Biochemist: The surface this antibody Fv covers is a patch of helices and an adjoining loop on a disulfide oxidoreductase from Bacillota.

The target sequence is: MMIKKEMLIGDIVRLKPNSIDVLAKFGMGCLGCPSSQMESLEQAAFIHGLDVDKIIDELNKDEQNEEKLNKEKQNKEKQNNEE

The starting binder is: VH: EVQLVESGGGLVQPGGSLRLSCAASGFTIRQFYFNWVRQAPGKGLEWVGEISREAEGSTTHYAESVKGRFTISRDDSKNSLYLQMNSLKTEDTAVYYCARGFTVWPGDEPYIFFLEPWGQGTTVTVSS VL: DIVMTQTPLSLSVTPGQPASISCKSSQSVVSSNGYNLLNWVLQKPGQSPQRLIYEASNRFSGVPDRFSGSGSGTDFTLKISRVEAEDVGVYYCMQTLELITFGQGTKLEIK

Predicted starting complex, target first:
Amino acid sequence: MMIKKEMLIGDIVRLKPNSIDVLAKFGMGCLGCPSSQMESLEQAAFIHGLDVDKIIDELNKDEQNEEKLNKEKQNKEKQNNEE
Amino acid sequence: EVQLVESGGGLVQPGGSLRLSCAASGFTIRQFYFNWVRQAPGKGLEWVGEISREAEGSTTHYAESVKGRFTISRDDSKNSLYLQMNSLKTEDTAVYYCARGFTVWPGDEPYIFFLEPWGQGTTVTVSS
Amino acid sequence: DIVMTQTPLSLSVTPGQPASISCKSSQSVVSSNGYNLLNWVLQKPGQSPQRLIYEASNRFSGVPDRFSGSGSGTDFTLKISRVEAEDVGVYYCMQTLELITFGQGTKLEIK
Repeated sequence: MMIKKEMLIGDIVRLKPNSIDVLAKFGMGCLGCPSSQMESLEQAAFIHGLDVDKIIDELNKDEQNEEKLNKEKQNKEKQNNEE
Repeated sequence: EVQLVESGGGLVQPGGSLRLSCAASGFTIRQFYFNWVRQAPGKGLEWVGEISREAEGSTTHYAESVKGRFTISRDDSKNSLYLQMNSLKTEDTAVYYCARGFTVWPGDEPYIFFLEPWGQGTTVTVSS
Repeated sequence: DIVMTQTPLSLSVTPGQPASISCKSSQSVVSSNGYNLLNWVLQKPGQSPQRLIYEASNRFSGVPDRFSGSGSGTDFTLKISRVEAEDVGVYYCMQTLELITFGQGTKLEIK
């Protein structure tokens, strides 16, 4: 599930609650207010003077990192539990 | 890394006062609601109260059981929440948790969508 | 006040078997735009509460897929398809539509 710049902030945070702390670290304010939640990620990035491509890379990084970590676990460690 | 840590619990006599703190780390509290929830020994979770964001005036709401005796505050510059407890009763004996609330605005009113993270809790014992 | 009623209050399950917990609210917990403002929270022995399910059916990151939530309006269910030893604890439903209220909790034990 990849986040796209056209998606609304409200939809992004509902789909990926972990995105809340990512967006806040980039300097997006008022993530829990109605005007912000109805903005696209692209619009919100523009308003805050932020690079939307960097934000998208960071928002999608967790899924890419999760896949990478699973491959490393399979290759390096004999973890019996993937629970 | 995103974490809440409560402190300030202890033993206090009925009628006494105590102030609990909740320190946030790994994030800044400015954009979030916060809630206090307590759990009496051997009992379930009981909501104590909430505080809104500074941008909304730091508005508070309380459970009837604590209204008029407890006050929630926040200090965004110290990245901390507080629970002032006055006129304590034996039934206030509990572990007290703070929890971060994220809000959604599906219309004119905010709703808390979920609570996370939760702190580890601090124990308050009200006994003579 | 919205009252949340859980059944059963205690559940003893053989490992590998399913478990089901019901949560009923005294009135609808649906927001104006259709969100079921119903959460499930787990408190493992000796630990603080932890997030499990939001918006009735969405698992938080890191929650095993053997946990599933369902329901809408006033009737909600949490299911565990295959109970494991690490699942022991007390499960609470929590509504967030009007302030916050919890169910009484359901204690899950392994028999």

How should I read the comparisons?

Structural biologist: The structures are predicted, and every verdict on binding is computed from them, with nothing measured. Each round is compared with the template, the best design so far. HC and LC mark the binder's heavy and light chains, and residues without either label are the target's. Numbering is sequential along each chain.

Biochemist: We begin with leucine in place of HC Phe102, whose CDR-H3 ring rests against target Val13, Ile20, Leu31 and Gly32. Would that hurt binding?

Structural biologist: Yes, it's predicted to hurt, so the template stays. Leucine reaches only Ile20. The smaller side chain probably cannot span the hydrophobic surface between helix and loop.

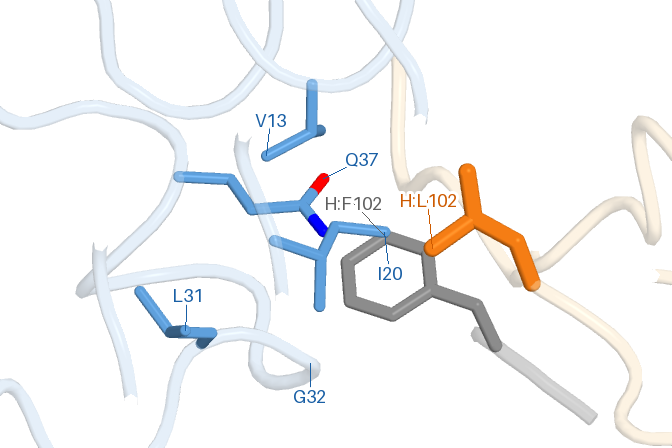
Leucine (orange) in place of HC Phe102 (gray), with target Val13, Ile20, Leu31, Gly32 and Gln37 in blue. Here and below, any dashes link polar atoms that lie close in one sampled model; only those that persist from model to model count as bonds in the text.

Biochemist: HC Thr103 hydrogen-bonds to the backbone of Gly32, and its own backbone bonds to Gln37. Give me a call on asparagine in its place: keep, cut or indifferent?

Structural biologist: Keep; predicted binding improves, and this becomes the template. Asparagine retains the Gln37 bond but gives up the one to Gly32, and HC Trp105 loses touch with Cys33. Those losses don't explain the gain, though they suggest threonine's bond is dispensable.

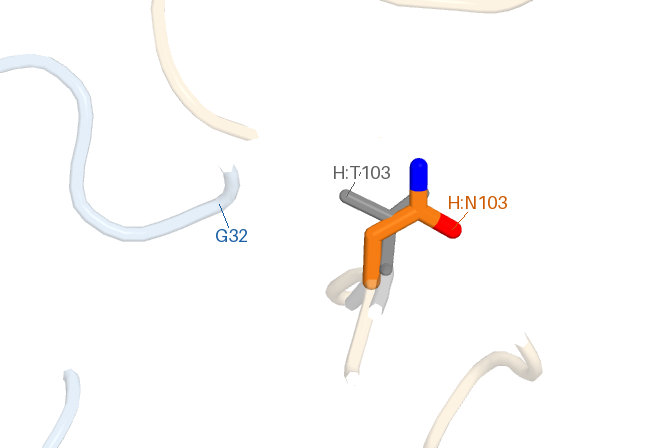
Asparagine in place of HC Thr103, beside target Gly32.

Biochemist: HC Phe113 now lies against Val13, Arg14 and Pro17. With isoleucine in its place, how does the binder compare?

Structural biologist: It is predicted to bind worse, and phenylalanine stays. Isoleucine makes no lasting contact here, although HC Val104 picks up Gln37 and HC Trp105 meets Gly32 and Cys33. In this template, those additions apparently don't repay the lost contact with the helix.

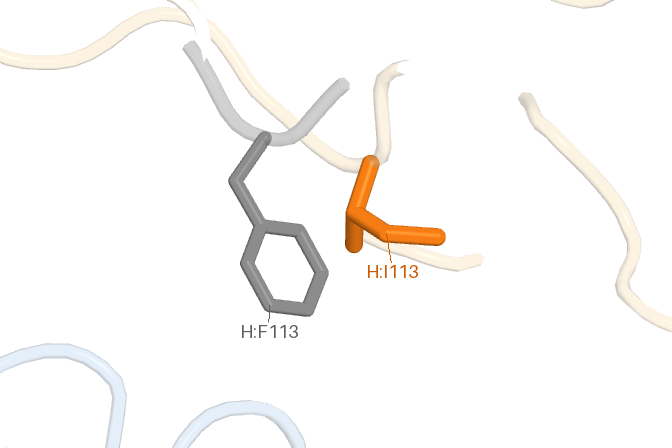
Isoleucine in place of HC Phe113, with the previous binder superposed on the new pose.

Biochemist: HC Val104 touches Arg14. Would tryptophan in its place weaken the hold?

Structural biologist: Yes, the predicted loss is large, so valine remains. Tryptophan contacts Gly10, Arg14 and Gln37, with hydrogen bonds to Gln37 and the Gly10 backbone. But HC Phe102 lets go of Leu31 and Gly32, and HC Trp105 loses its Gly32 hydrogen bond, despite new packing there. The bulk seems to win its own contacts by unseating its neighbours.

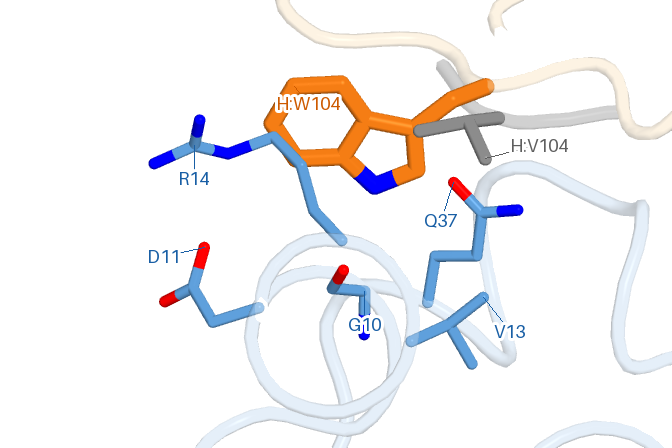
Tryptophan in place of HC Val104, among target Gly10, Asp11, Val13, Arg14 and Gln37.

Biochemist: In CDR-H2, HC Arg53 leans on Gly32. Tryptophan in its place: keep, cut or indifferent?

Structural biologist: Indifferent; computed binding is about flat, and the template is unchanged. The indole settles against Cys30 and Cys33, probably exchanging one loop contact for others of similar worth.

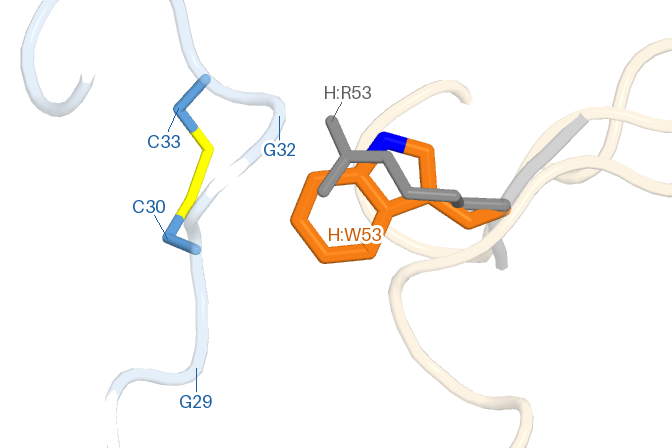
Tryptophan in place of HC Arg53, near target Gly29, Cys30, Gly32 and Cys33.

Biochemist: Back to HC Phe102, currently against Ile20, Leu31 and Gly32. How does tyrosine in its place compare?

Structural biologist: Modelled binding is worse, so it isn't carried forward. Tyrosine touches Val13 and Ile20 and hydrogen-bonds to the Pro17 backbone, but leaves Leu31 and Gly32. LC Tyr35 also loses its hydrogen bond to Arg14. Satisfying the hydroxyl may draw the ring away from the target loop, which leucine also fails to reach.

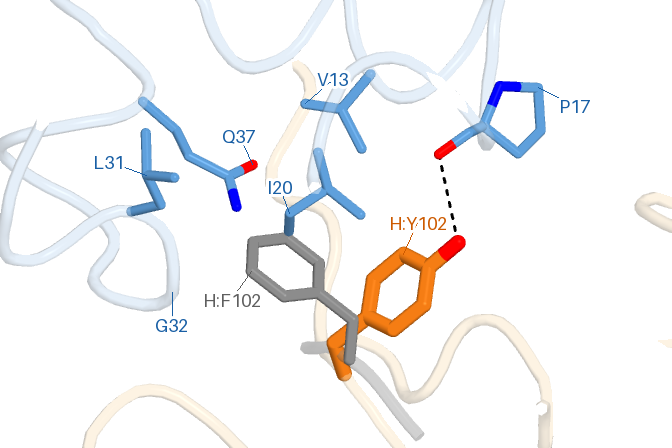
Tyrosine in place of HC Phe102, with target Val13, Pro17, Ile20, Leu31 and Gly32.

Biochemist: This round pairs aspartate in place of HC Gln31 with proline in place of HC Asn103. The CDR-H1 glutamine lies along Gly29, Cys30 and Leu31, bonding to the backbones of Met28, Cys30 and Leu31. The asparagine's backbone bonds to Gln37. Would the pair hurt?

Structural biologist: No, it should help, actually, and both enter the template. Aspartate sits against Cys30, Leu31 and Gly32 and keeps the Leu31 bond, while proline preserves the Gln37 bond. A short carboxylate suits exposed backbone NH groups, and proline may stiffen CDR-H3, but this round cannot apportion the credit.

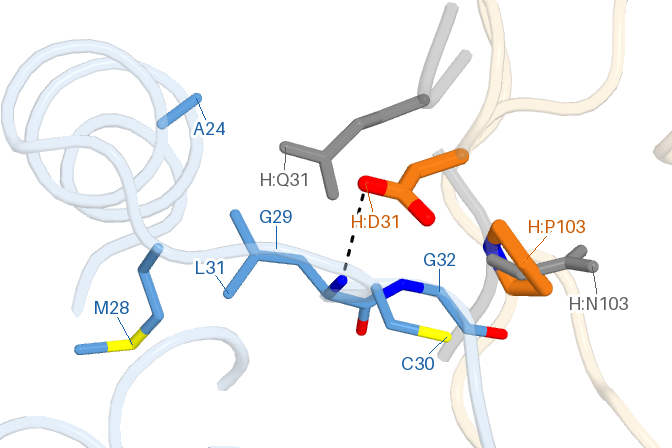
Aspartate in place of HC Gln31 and proline in place of HC Asn103, with target Ala24 and Met28 through Gly32.

Biochemist: Next come phenylalanine in place of HC Asp31, which holds that loop, and valine in place of HC Phe114, which covers Pro17 and Ile20. Your call?

Structural biologist: Cut; predicted binding worsens. The new ring touches Gly29 and Cys30 without the Leu31 hydrogen bond, and valine has no consistent contact. Either the missing polar anchor or the reduced hydrophobic cover could be responsible.

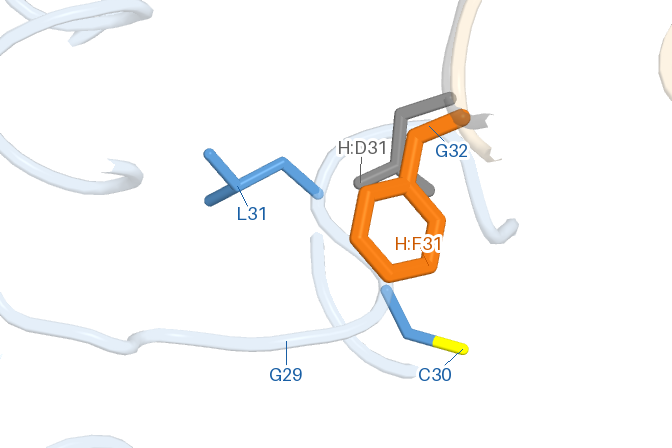
Phenylalanine in place of HC Asp31, beside target Gly29, Cys30, Leu31 and Gly32.

Biochemist: Now take tyrosine in place of HC Asp31, still bonded to Leu31, and methionine in place of HC Phe102, which spans Val13, Ile20, Leu31 and Gly32. How does that compare with the template?

Structural biologist: It is expected to bind far worse, and neither is kept. Tyrosine lies over Gly29, Cys30, Gly32 and Cys33 without hydrogen bonding, while methionine retains the ring's partners except Gly32. Bonds from HC Trp105 to the Gly32 backbone and LC Tyr54 to the Arg14 backbone also disappear. Lost backbone recognition plausibly matters, though I can't blame either substitution alone.

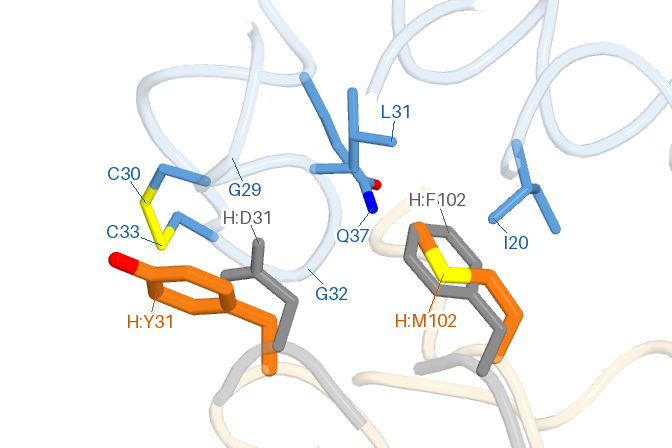
Tyrosine in place of HC Asp31 and methionine in place of HC Phe102, with target Ile20, Gly29 through Cys33, and Gln37.

Biochemist: HC Trp105 rests on Pro34, bonds to the Gly32 backbone and uses its own backbone to bond to Gln37. Would tyrosine in its place hurt?

Structural biologist: Yes, it's predicted to hurt badly, so tryptophan stays. Tyrosine keeps those interactions and adds packing against Gly32 and Cys33, so its own contacts don't explain the drop. HC Asp31 does trade its packing on Leu31 and Gly32 for a Cys30 backbone bond, which may mean the loop sits differently without the indole.

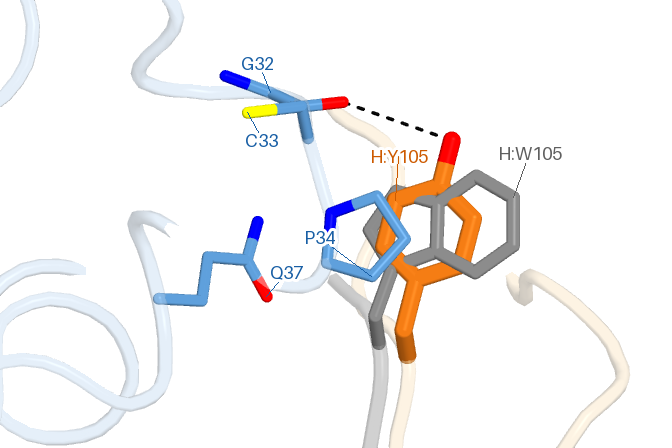
Tyrosine in place of HC Trp105, with target Gly32, Cys33, Pro34 and Gln37.

Biochemist: In CDR-L2, LC Glu55 lies against Arg14 and forms a salt bridge with it. Aspartate in its place: keep, cut or indifferent?

Structural biologist: Indifferent; predicted binding hardly moves, and glutamate remains. Aspartate holds the salt bridge without the packing, while HC Tyr111 comes against Arg14. The charge probably matters more than the length.

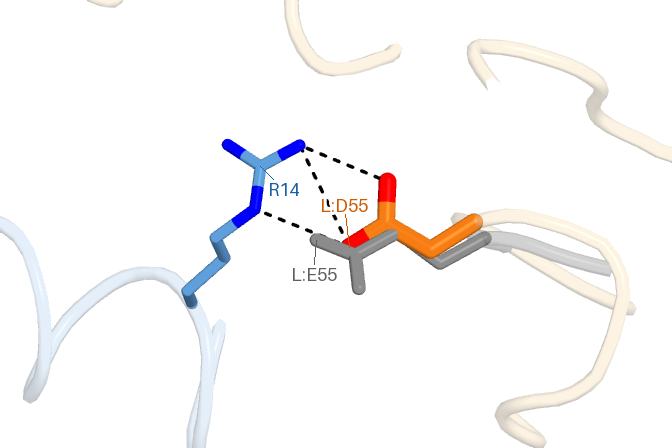
Aspartate in place of LC Glu55, beside target Arg14.

Biochemist: In the current template, HC Phe113 touches only Arg14. How does isoleucine in its place compare on this background?

Structural biologist: It is predicted to bind better, and becomes the template. Isoleucine now meets Pro17, HC Leu115 reaches Ile20, and HC Trp105 gains packing against Gln37. HC Phe114 leaves Pro17 and Ile20, and HC Glu116 is no longer near the like-charged Asp21. CDR-H3 seems to resettle with less repulsion. Since the backgrounds differ only by HC Asp31 and HC Pro103, that pair presumably changes what fits here.

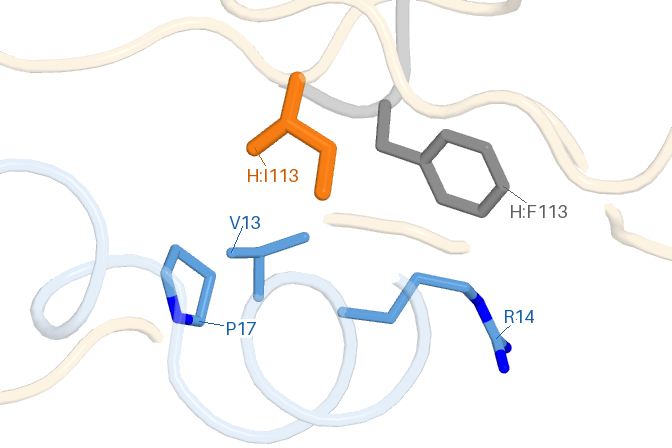
Isoleucine in place of HC Phe113, with target Val13, Arg14 and Pro17.

Biochemist: Consider leucine in place of HC Arg30, which grazes Gly29 and Cys30, with asparagine in place of HC Pro103, which touches Gly32 and bonds to Gln37. Would that hurt?

Structural biologist: Yes, computed binding falls sharply, and both are dropped. Leucine finds no stable partner, and asparagine keeps only the Gln37 bond. HC Asp31 loses its bonds to the Leu31 and Gly32 backbones, although HC Phe114 regains Pro17 and Ile20. A looser fit to the target loop is a likely cause, but either substitution could contribute.

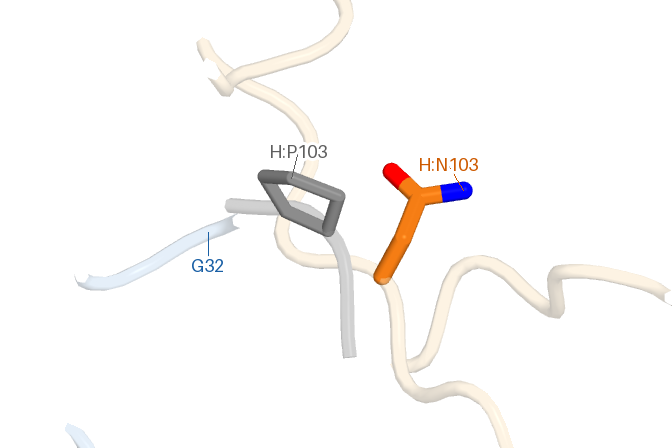
Asparagine in place of HC Pro103, beside target Gly32.

Biochemist: What's your call on serine in place of HC Arg30 alone, given that same glancing contact with Gly29 and Cys30?

Structural biologist: Indifferent; modelled binding is level, so arginine stays. Serine doesn't engage the target, suggesting that arginine contributes little. That points toward proline's removal in the previous round, although leucine may have a cost that serine lacks.

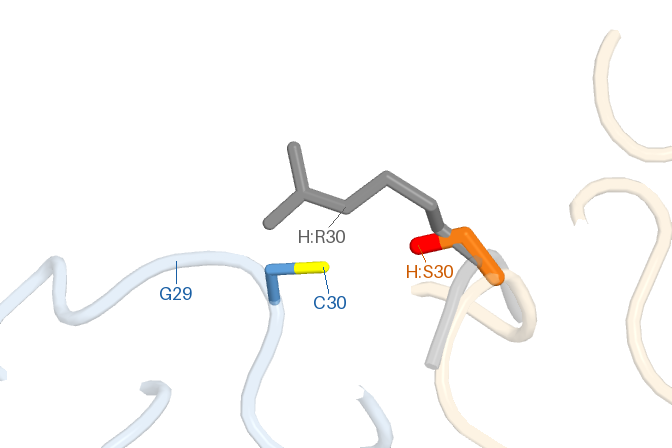
Serine in place of HC Arg30, near target Gly29 and Cys30.

Biochemist: In CDR-L1, LC Tyr35 rests against Arg14. With aspartate in its place, how does the binder compare?

Structural biologist: It is predicted to bind worse, so tyrosine is retained. Aspartate forms a salt bridge with Arg14, which HC Ile113 now also touches, while HC Trp105 loses its packing on Gln37. With LC Glu55 already supplying a countercharge, another acid probably offers less than an aromatic surface does.

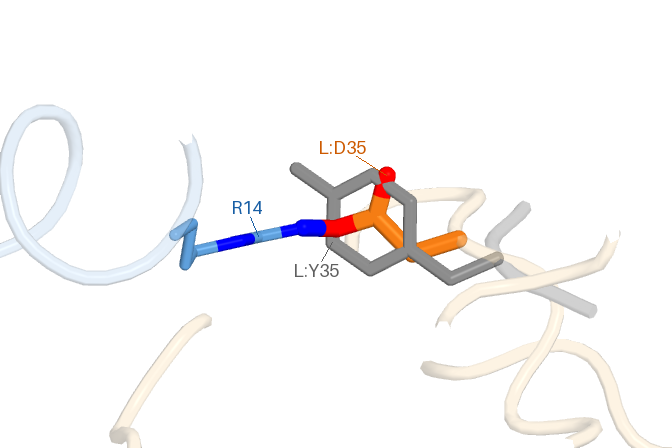
Aspartate in place of LC Tyr35, beside target Arg14.

Biochemist: Which variant ranks highest overall?

Structural biologist: The one with aspartate in place of HC Gln31, proline in place of HC Thr103 and isoleucine in place of HC Phe113. It is predicted to bind far better than the start, with a confidently modelled interface.

Its sequence is: VH: EVQLVESGGGLVQPGGSLRLSCAASGFTIRDFYFNWVRQAPGKGLEWVGEISREAEGSTTHYAESVKGRFTISRDDSKNSLYLQMNSLKTEDTAVYYCARGFPVWPGDEPYIIFLEPWGQGTTVTVSS VL: DIVMTQTPLSLSVTPGQPASISCKSSQSVVSSNGYNLLNWVLQKPGQSPQRLIYEASNRFSGVPDRFSGSGSGTDFTLKISRVEAEDVGVYYCMQTLELITFGQGTKLEIK

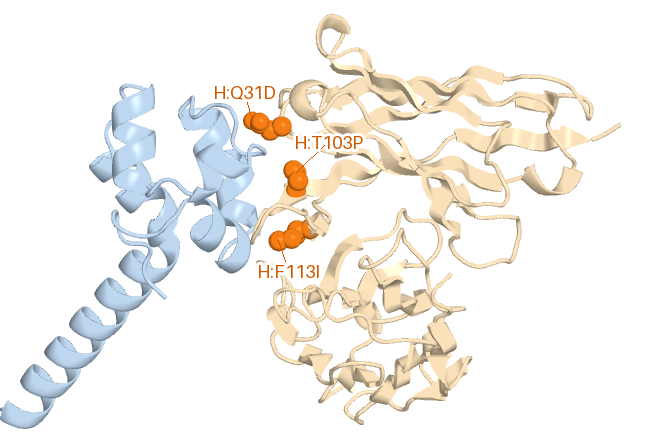
The whole final complex, with the target pale blue, the binder pale orange and side chains that differ from the start as orange spheres.

Biochemist: So what does this target want from a binder?

Structural biologist: The predictions favor a close fit from Cys30 through Pro34. That means phenylalanine at HC 102, bridging the loop to Val13 and Ile20, and tryptophan at HC 105, covering Pro34 and bonding to Gly32. They favor aspartate at HC 31 together with proline at HC 103, bonding to the loop backbone and Gln37 respectively, and a compact valine at HC 104. Isoleucine at HC 113 is favored only with that aspartate and proline present.

On the helical side, the modelled Arg14 takes an aromatic neighbour at LC 35 and either acid at LC 55, while HC Arg100 pairs with Asp21, a contact these rounds leave untested. HC 30 tolerates serine and HC 53 tryptophan.

The predictions argue against leucine or tyrosine at HC 102, tryptophan at HC 104, a smaller ring at HC 105 and an acid at LC 35. Aromatics at HC 31 also fare poorly, though only in paired substitutions. Above all, they disfavor new contacts that come at the expense of the existing fit around Leu31 and Gly32.